Minibinder substitutions against a Chlamydomonadales thioredoxin

The starting design was a 63-residue minibinder with an N-terminal loop followed by two helices. It sat against the C-terminal helix and a neighbouring strand region of its target, a thioredoxin from Chlamydomonadales. All structures, contacts and outcomes described here came from computational prediction, and none was measured in an experiment.

Target sequence: MPARPPGAQEIPQLDDQTFYQFLQNNGDKLCVVDYYSDWCGPCQMMNKELDKLVAAFPKRVMFAKMNVGNHPEFGTRQRIRALPTFRLYYKGACVDELTGARPVHLRQMLTHYSLMASIS

Starting binder sequence: DDDPGSVVPKNPNYPRFLITLLRDAARRVEASGSLSAAEKRRRLARLLRATRRRLERYERANA

Computed backbone of the complex, before any changes:
């Protein structure tokens, strides 16, 4: 098991009952939700990249995961059509998304949106 | 220019994000117990100008 960095945010696993509460409770921050399934190889490859991102954005970004393989009706309601999908939320609204395992792009997006949110 | 708003994402929801930032920041300024009315007006004016510049930049980049 890879060791989690000290002080790093644990990445909560959301379900259909906790998803909207997570966004409501963290509306003052940029939220990133990783929509994934257990049978998605690129999703699994992103786990180490997500750990690095958690360490890089410890206070301005809240990370969460949503297993749409285990919650297929929720994935359909959210219109998740490719895995992984990373959606960025601010004040409960989706402000951008990235499909696929593209960690450089994801970091660039998080940098931009979190800086914009912090200077306001 | 060091303005992080100089980066212009192409996604169509970006103007809405900018307006959300403005409203959130303006609410915090209005709720401040430590700022004078004159200070609140100055900060709100700066927020409005910055938001206008970013929206204009978005429109030019996506025209």
């Amino acid at each position: 098991m890879p060791a989690r960095p000290p002080g790093a945010q644990e990445i909560p696993q959301l379900d259909d009952q906790t998803f909207y509460q997570f966004l409501q409770n963290n509306g003052d921050k940029l939220c990133v939700v990783d929509y994934y399934s257990d049978w998605c190889g690129p999703c699994q490859m992103m786990n180490k990249e997500l750990d690095k991102l958690v360490a890089a954005f410890p206070k301005r970004v809240m990370f969460a995961k949503m297993n749409v393989g285990n919650h297929p009706e929720f994935g359909t309601r959210q219109r998740i059509r490719a895995l992984p999908t990373f959606r960025l939320y601010y004040k409960g609204a989706c402000v951008d998304e990235l499909t696929g395992a593209r960690p450089v792009h994801l970091r660039q997006m998080l940098t931009h949106y979190s800086l914009m949110a912090s200077i306001s | 220019d060091d303005d992080p708003g100089s980066v212009v994402p192409k996604n169509p929801n970006y103007p809405r994000f900018l307006i959300t930032l403005l409203r959130d920041a303006a609410r915090r300024v209005e709720a401040s117990g430590s700022l004078s009315a004159a200070e609140k007006r100055r900060r709100l004016a700066r927020l409005l100008r910055a938001t206008r510049r970013r929206l204009e930049r978005y429109e030019r980049a996506n025209a």

In the binder's loop, P4 lay against target L115, M116 and I119, V7 and P9 rested on target H112, and N11 hydrogen bonded to target D96 and Y113. Along the first helix, binder Y14 met target H112 and Y113, while binder F17 and L21 covered a largely hydrophobic surface between target Y90 and M116. Further on, binder T20 and D24 faced target Y90 and K91, and binder A25 and R28 reached S120, the target's last residue. From the second helix, binder R54 touched target M116.

Each round changed the baseline, meaning the best design up to that point, and was compared with it. Substitutions always refer to binder residues.

Round 1. D24Q ranked worse than the starting design. In the first helix, the aspartate had formed a salt bridge with target K91, packed against it, and hydrogen bonded to target Y90. Glutamine is longer and uncharged, so it can hydrogen bond but cannot form a salt bridge. The variant had no reliable predicted pose, leaving its contacts unknown. The charge pair may have helped hold this version of the binder in place, and D24 stayed.

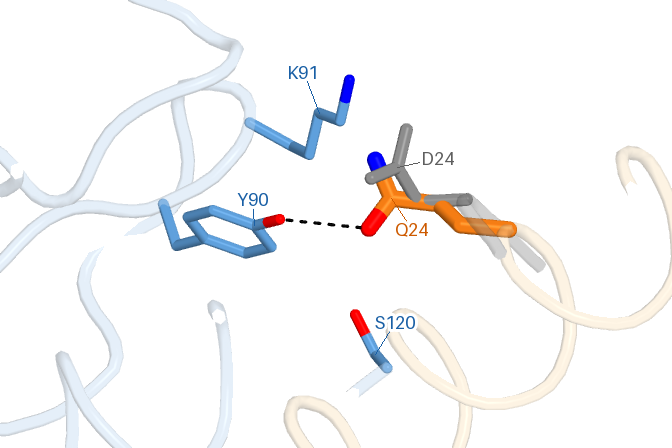
Binder substitution D24Q near target Y90, K91 and S120, with the old side chain in gray, the new one in orange and target residues in blue. These views use one predicted model apiece and draw its polar contacts as dashes; the text follows the consensus of the predictions, so the two can differ.

Round 2. The predicted effect of L21Y was negative. The leucine, in the first helix, had nestled among target Y90, M116, A117 and S120, whereas the tyrosine variant could not be placed with confidence. A larger, rigid ring with a polar tip probably fitted poorly in a space that suited a branched aliphatic side chain. The baseline kept L21.

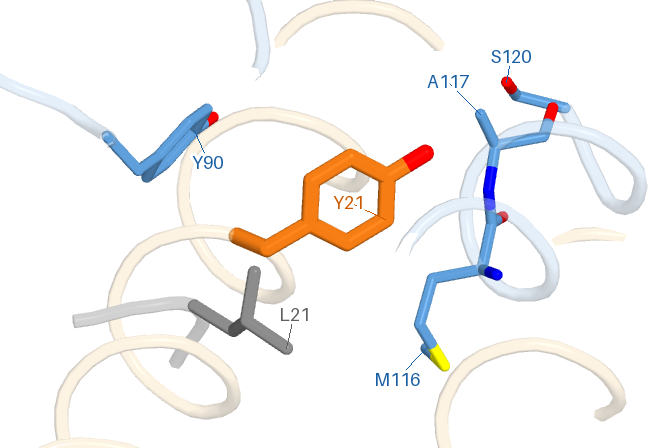
L21Y shown with target Y90, M116, A117 and S120.

Round 3. With G5L, predicted affinity increased. Glycine, which has no side chain, had only grazed target M116 from the binder's loop. Leucine packed against L115 and I119, both hydrophobic residues of the target's terminal helix. Next door, binder P4 gave up target I119 but gained packing on T111 and a hydrogen bond from its own backbone to H112. The benefit likely came from covering more nonpolar surface, perhaps helped by the reseating of P4. G5L entered the baseline.

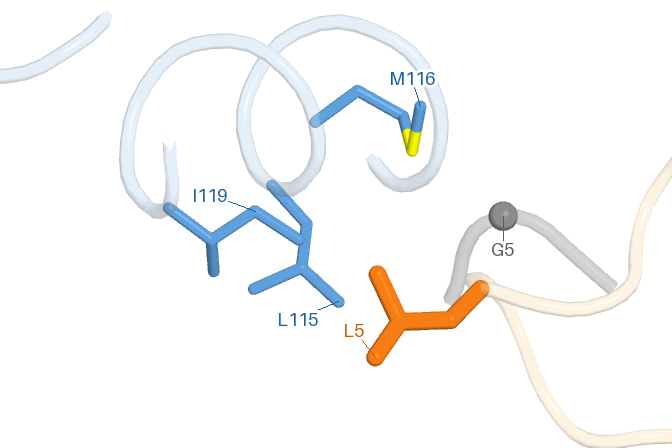
G5L shown with target L115, M116 and I119.

Round 4. P9L was computed to be unfavorable. The loop proline had packed on target H112 and Y113, and leucine made no lasting contact in its place. The surrounding loop contacts were rearranged: binder V8 picked up H112 and Y113, and binder V7 reached target H105, while binder P4 lost T111, L115 and its backbone hydrogen bond to H112. Proline restricts the backbone, so it may have been setting the path of the whole loop. P9 was retained.

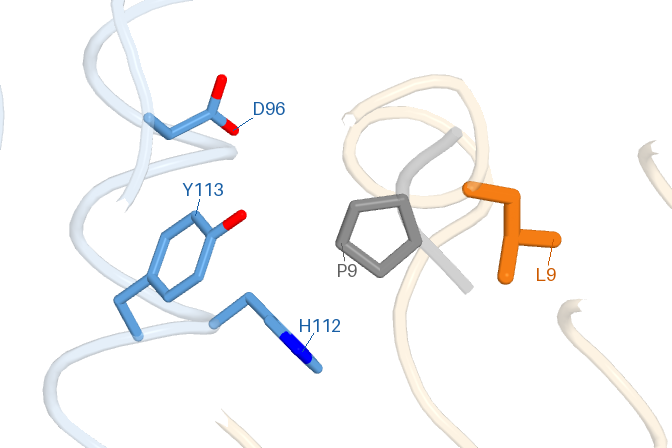
P9L shown with target D96, H112 and Y113.

Round 5. R28K ranked about level with the baseline. The arginine, far along the first helix, had hydrogen bonded to the backbone of target S120, which lysine merely brushed. That bond therefore seemed dispensable, at least when the replacement was also long, flexible and positively charged. With no gain to carry forward, R28 stayed.

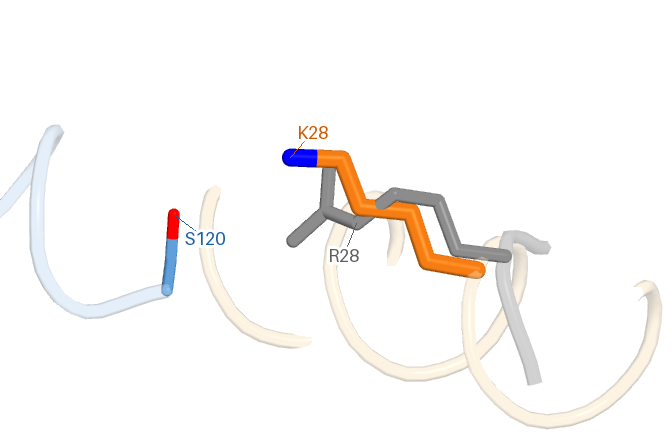
R28K shown with target S120.

Round 6. Predicted affinity decreased sharply with Y14H. Near the start of the first helix, the tyrosine had hydrogen bonded to target H112 and packed against both H112 and Y113. No dependable pose emerged for the variant. Histidine is also aromatic and able to hydrogen bond, so those properties alone were apparently insufficient, and its smaller, more polar ring may have lacked the necessary reach and surface. The substitution was dropped.

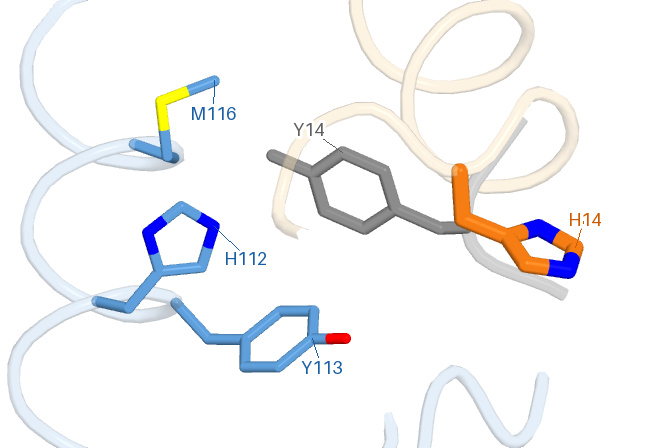
Y14H overlaid on the baseline's pose, with target H112, Y113 and M116.

Round 7. P9E ranked far worse. It removed the proline that rested on target H112 and Y113, and the binder's position became uncertain. Glutamate brings a negative charge near target D96, which might have added a penalty. Since uncharged leucine had also ranked worse, however, the common explanation was more likely the loss of proline's compact shape and backbone constraint. The baseline was unchanged.

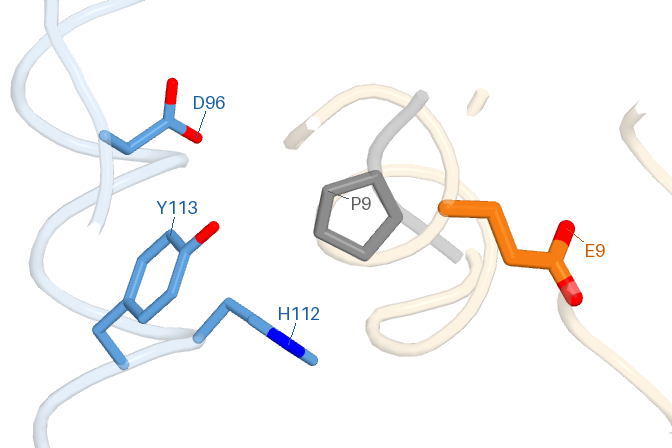
P9E overlaid on the baseline's pose, with target D96, H112 and Y113.

Round 8. Y14L had a strongly negative predicted effect. Leucine is hydrophobic, but it offers neither a flat ring to lay against target H112 and Y113 nor a hydroxyl to bond with H112. The prediction did not settle on a trustworthy arrangement for this variant. Together with the histidine result, this suggested a need for tyrosine's particular combination of size, shape and polarity, and Y14 remained.

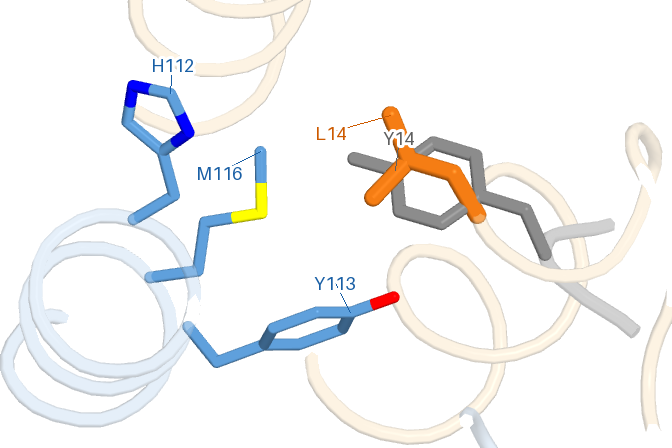
Y14L shown with target H112, Y113 and M116.

Round 9. N11S was computed to be highly favorable. In the loop just before the first helix, asparagine had hydrogen bonded to target D96 and Y113. The shorter serine bonded instead to the backbone of target V95, while still packing on D96. Binder N13 also gained contact with target C94, and binder D24 stopped packing against target K91, although their salt bridge persisted. A small polar residue plausibly let the binder settle against the target's strand, whose backbone provides a relatively fixed bonding partner. N11S joined G5L in the baseline.

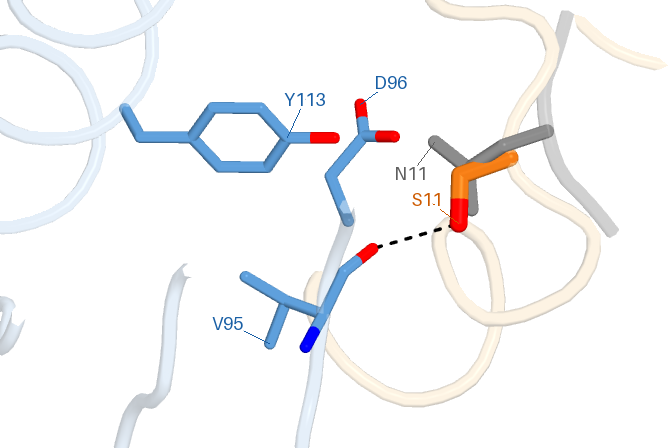
N11S shown with target V95, D96 and Y113.

Round 10. D24Q, now made alongside G5L and N11S, ranked better. In this baseline the aspartate's only contact had been the salt bridge to target K91. Glutamine exchanged it for hydrogen bonds to both Y90 and K91, and binder L5 gained packing on target M116. The same substitution had ranked worse in round 1, when aspartate still had its own bond to Y90. The intervening changes may have seated the helix so that a longer side chain served better, though their separate roles in this reversal were not tested. D24Q was carried forward.

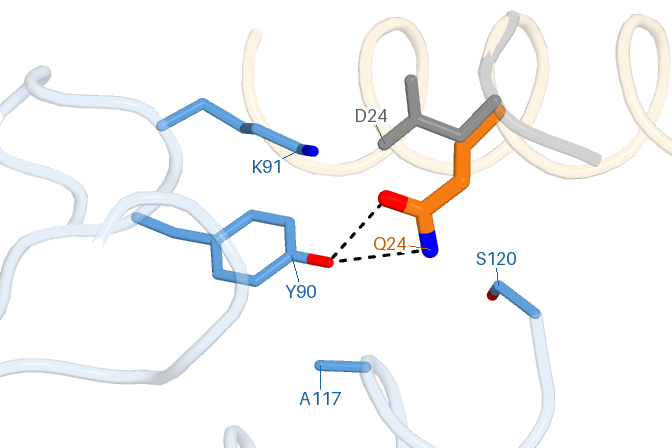
D24Q shown with target Y90, K91, A117 and S120.

Round 11. F17S caused a large decrease in predicted affinity. The phenylalanine had occupied the middle of the interface, touching Y90 and V95 on the target's strands and Y113 and M116 on its helix. With serine, the complex could not be modelled confidently. So small and polar a side chain would presumably leave this hydrophobic hollow unfilled. F17 was kept.

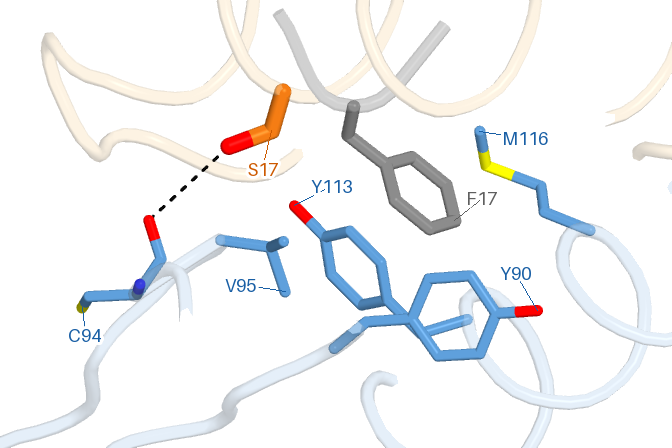
F17S shown with target Y90, C94, V95, Y113 and M116.

Round 12. Y14L, repeated on the updated baseline, again ranked far worse. The tyrosine had still been bonding to target H112 and packing on H112 and Y113, and the leucine variant once more lacked a credible pose. The gains from N11S and D24Q evidently did not make up for losing this side chain, so the substitution was discarded.

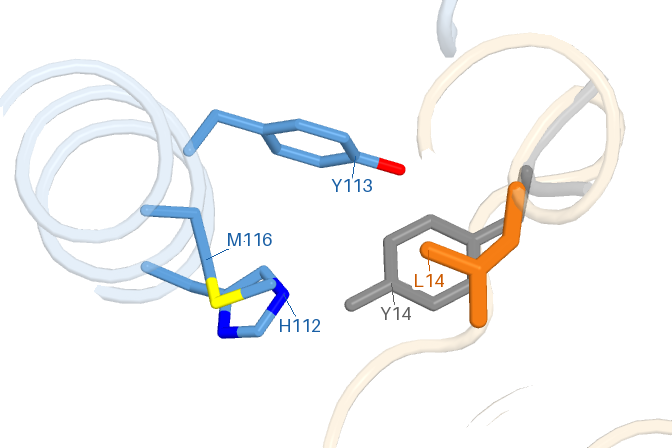
Y14L overlaid on the baseline's pose, with target H112, Y113 and M116.

Round 13. Y14S was computed to be very unfavorable. Serine retains a hydroxyl but holds it close to the backbone, with no ring to cover target H112 and Y113. Its placement on the target was unresolved. The results for histidine, leucine and serine were all consistent with a site that needed a large ring and a polar group at its far end, although they did not show which mattered more. Y14 stayed.

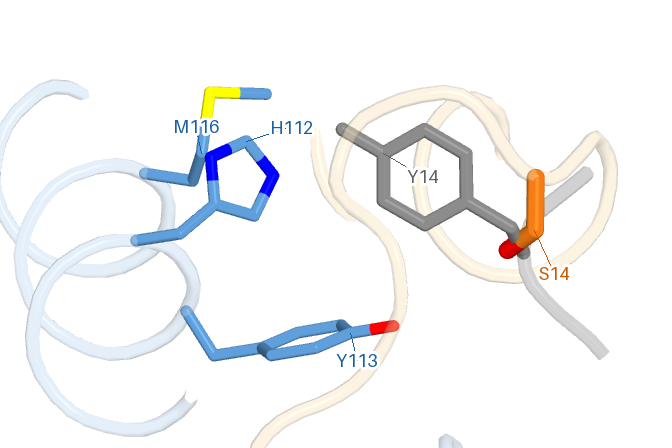
Y14S overlaid on the baseline's pose, with target H112, Y113 and M116.

Round 14. The predicted effect of L18F was large and negative. Leucine, in the first helix, had made only glancing contact with target M116. Phenylalanine did pack on that methionine, but binder L5 lost its contacts with both M116 and I119. The bulkier ring may have crowded the loop away from the target's helix, gaining a local contact at the expense of more useful ones. The baseline retained L18.

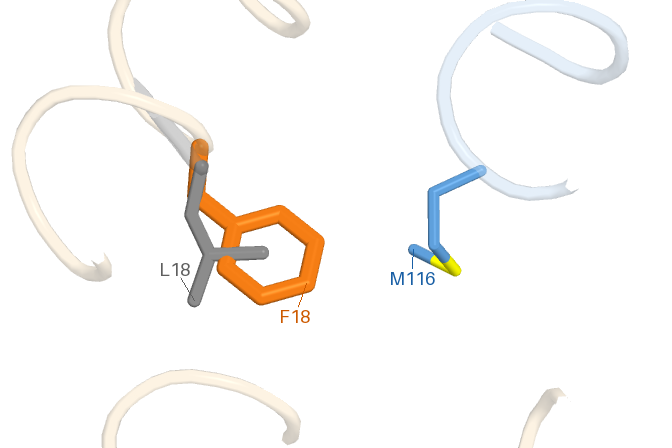
L18F shown with target M116.

Round 15. R28Y ranked far below the baseline. Arginine's hydrogen bond to the backbone of target S120 disappeared, and tyrosine found no stable partner. Further back along the helix, binder R16 also lost its hydrogen bond to the backbone of target C94. Because lysine had been tolerated without the S120 bond, that loss alone was an unlikely explanation. A flexible positive side chain may suit the target's C-terminal end better than a rigid neutral ring, but the contacts did not fully account for the size of the drop. R28 was kept.

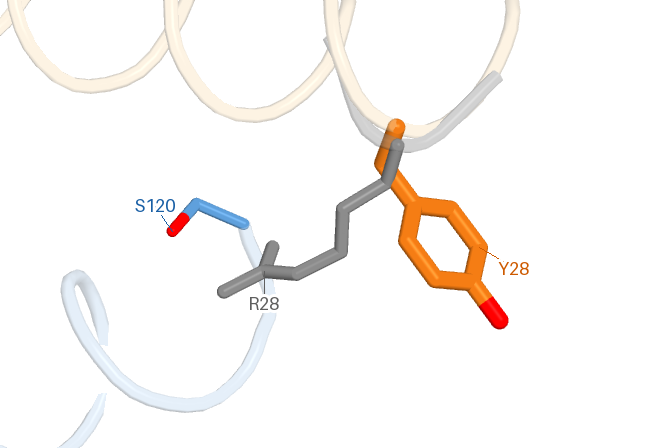
R28Y shown with target S120.

Round 16. Predicted affinity decreased with R16V. Arginine had reached from the first helix to hydrogen bond with the backbone of target C94. Valine, short and nonpolar, made no persistent target contact, and binder L5 lost its packing on target M116. The missing bond to the strand was a likely cause, and valine's weaker preference for helices may have contributed. The substitution was not adopted.

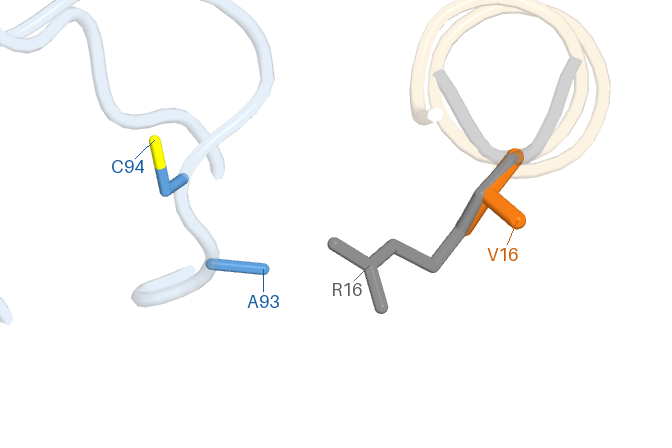
R16V shown with target A93 and C94.

Round 17. N13F left the ranking essentially unchanged. At the start of the first helix, asparagine had packed on target C94 and V95 and hydrogen bonded to the C94 backbone. Phenylalanine kept the packing without the bond. Either that bond contributed little or the larger nonpolar surface offset its loss. The baseline kept N13.

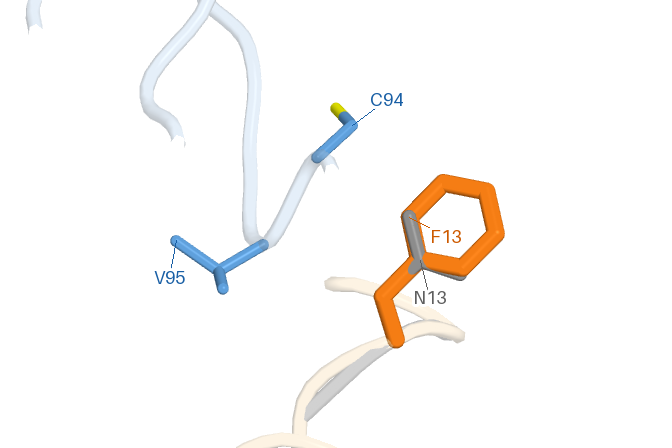
N13F shown with target C94 and V95.

Round 18. F17M was computed to be strongly unfavorable. The phenylalanine ring had spanned target Y90, V95, Y113 and M116, and no convincing pose was obtained with methionine in its place. Methionine is fairly large and hydrophobic, but it is slender and flexible. Read with the serine result, this implied that the site favored a broad, rigid aromatic side chain and that hydrophobicity alone was not enough. F17 remained.

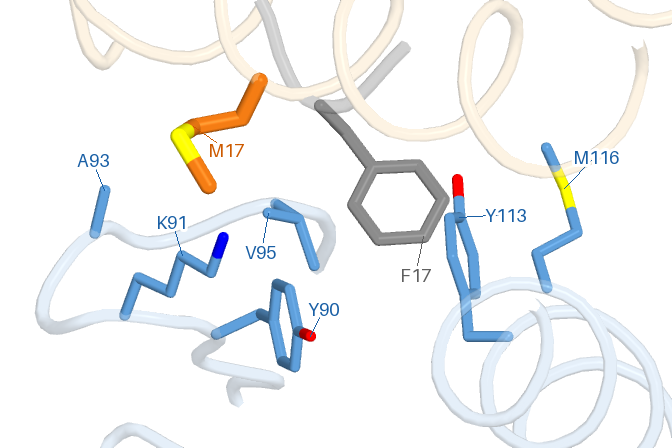
F17M shown with target Y90, K91, A93, V95, Y113 and M116.

The best design overall was the baseline established in round 10, carrying G5L+N11S+D24Q. It ranked far better than the starting design, and its interface was predicted with confidence.

Final binder sequence: DDDPLSVVPKSPNYPRFLITLLRQAARRVEASGSLSAAEKRRRLARLLRATRRRLERYERANA

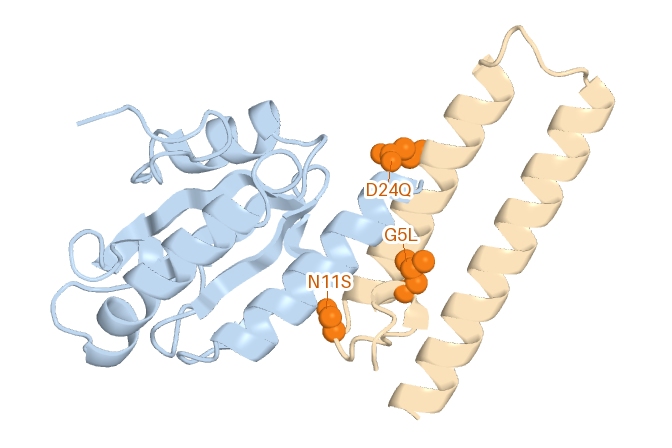
The whole final complex, with the target in pale blue, the binder in pale orange and the side chains that differ from the start as orange spheres.

For this target, the predictions favored a binder that filled the space between the strands and the terminal helix with closely fitting side chains. The core was binder F17 against target Y90, V95, Y113 and M116, binder Y14 against target H112 and Y113, and binder L21 against target Y90, M116, A117 and S120. In the binder's loop, the preferred residues were proline at position 9 and leucine at position 5, the latter covering target L115, M116 and I119.

Around that core, the predictions favored polar side chains of the appropriate length: a short serine at binder position 11 for the target V95 backbone, and a long arginine at 16 for the C94 backbone. Glutamine at 24, bonding to target Y90 and K91, was preferred only once L5 and S11 were present. Binder position 13 accepted asparagine or phenylalanine, and position 28 accepted arginine or lysine. The changes predicted to weaken binding, and so best avoided, were shrinking or removing the aromatic rings at binder positions 14 and 17, replacing P9, shortening R16 to valine, and introducing bulky rings at 18, 21 or 28.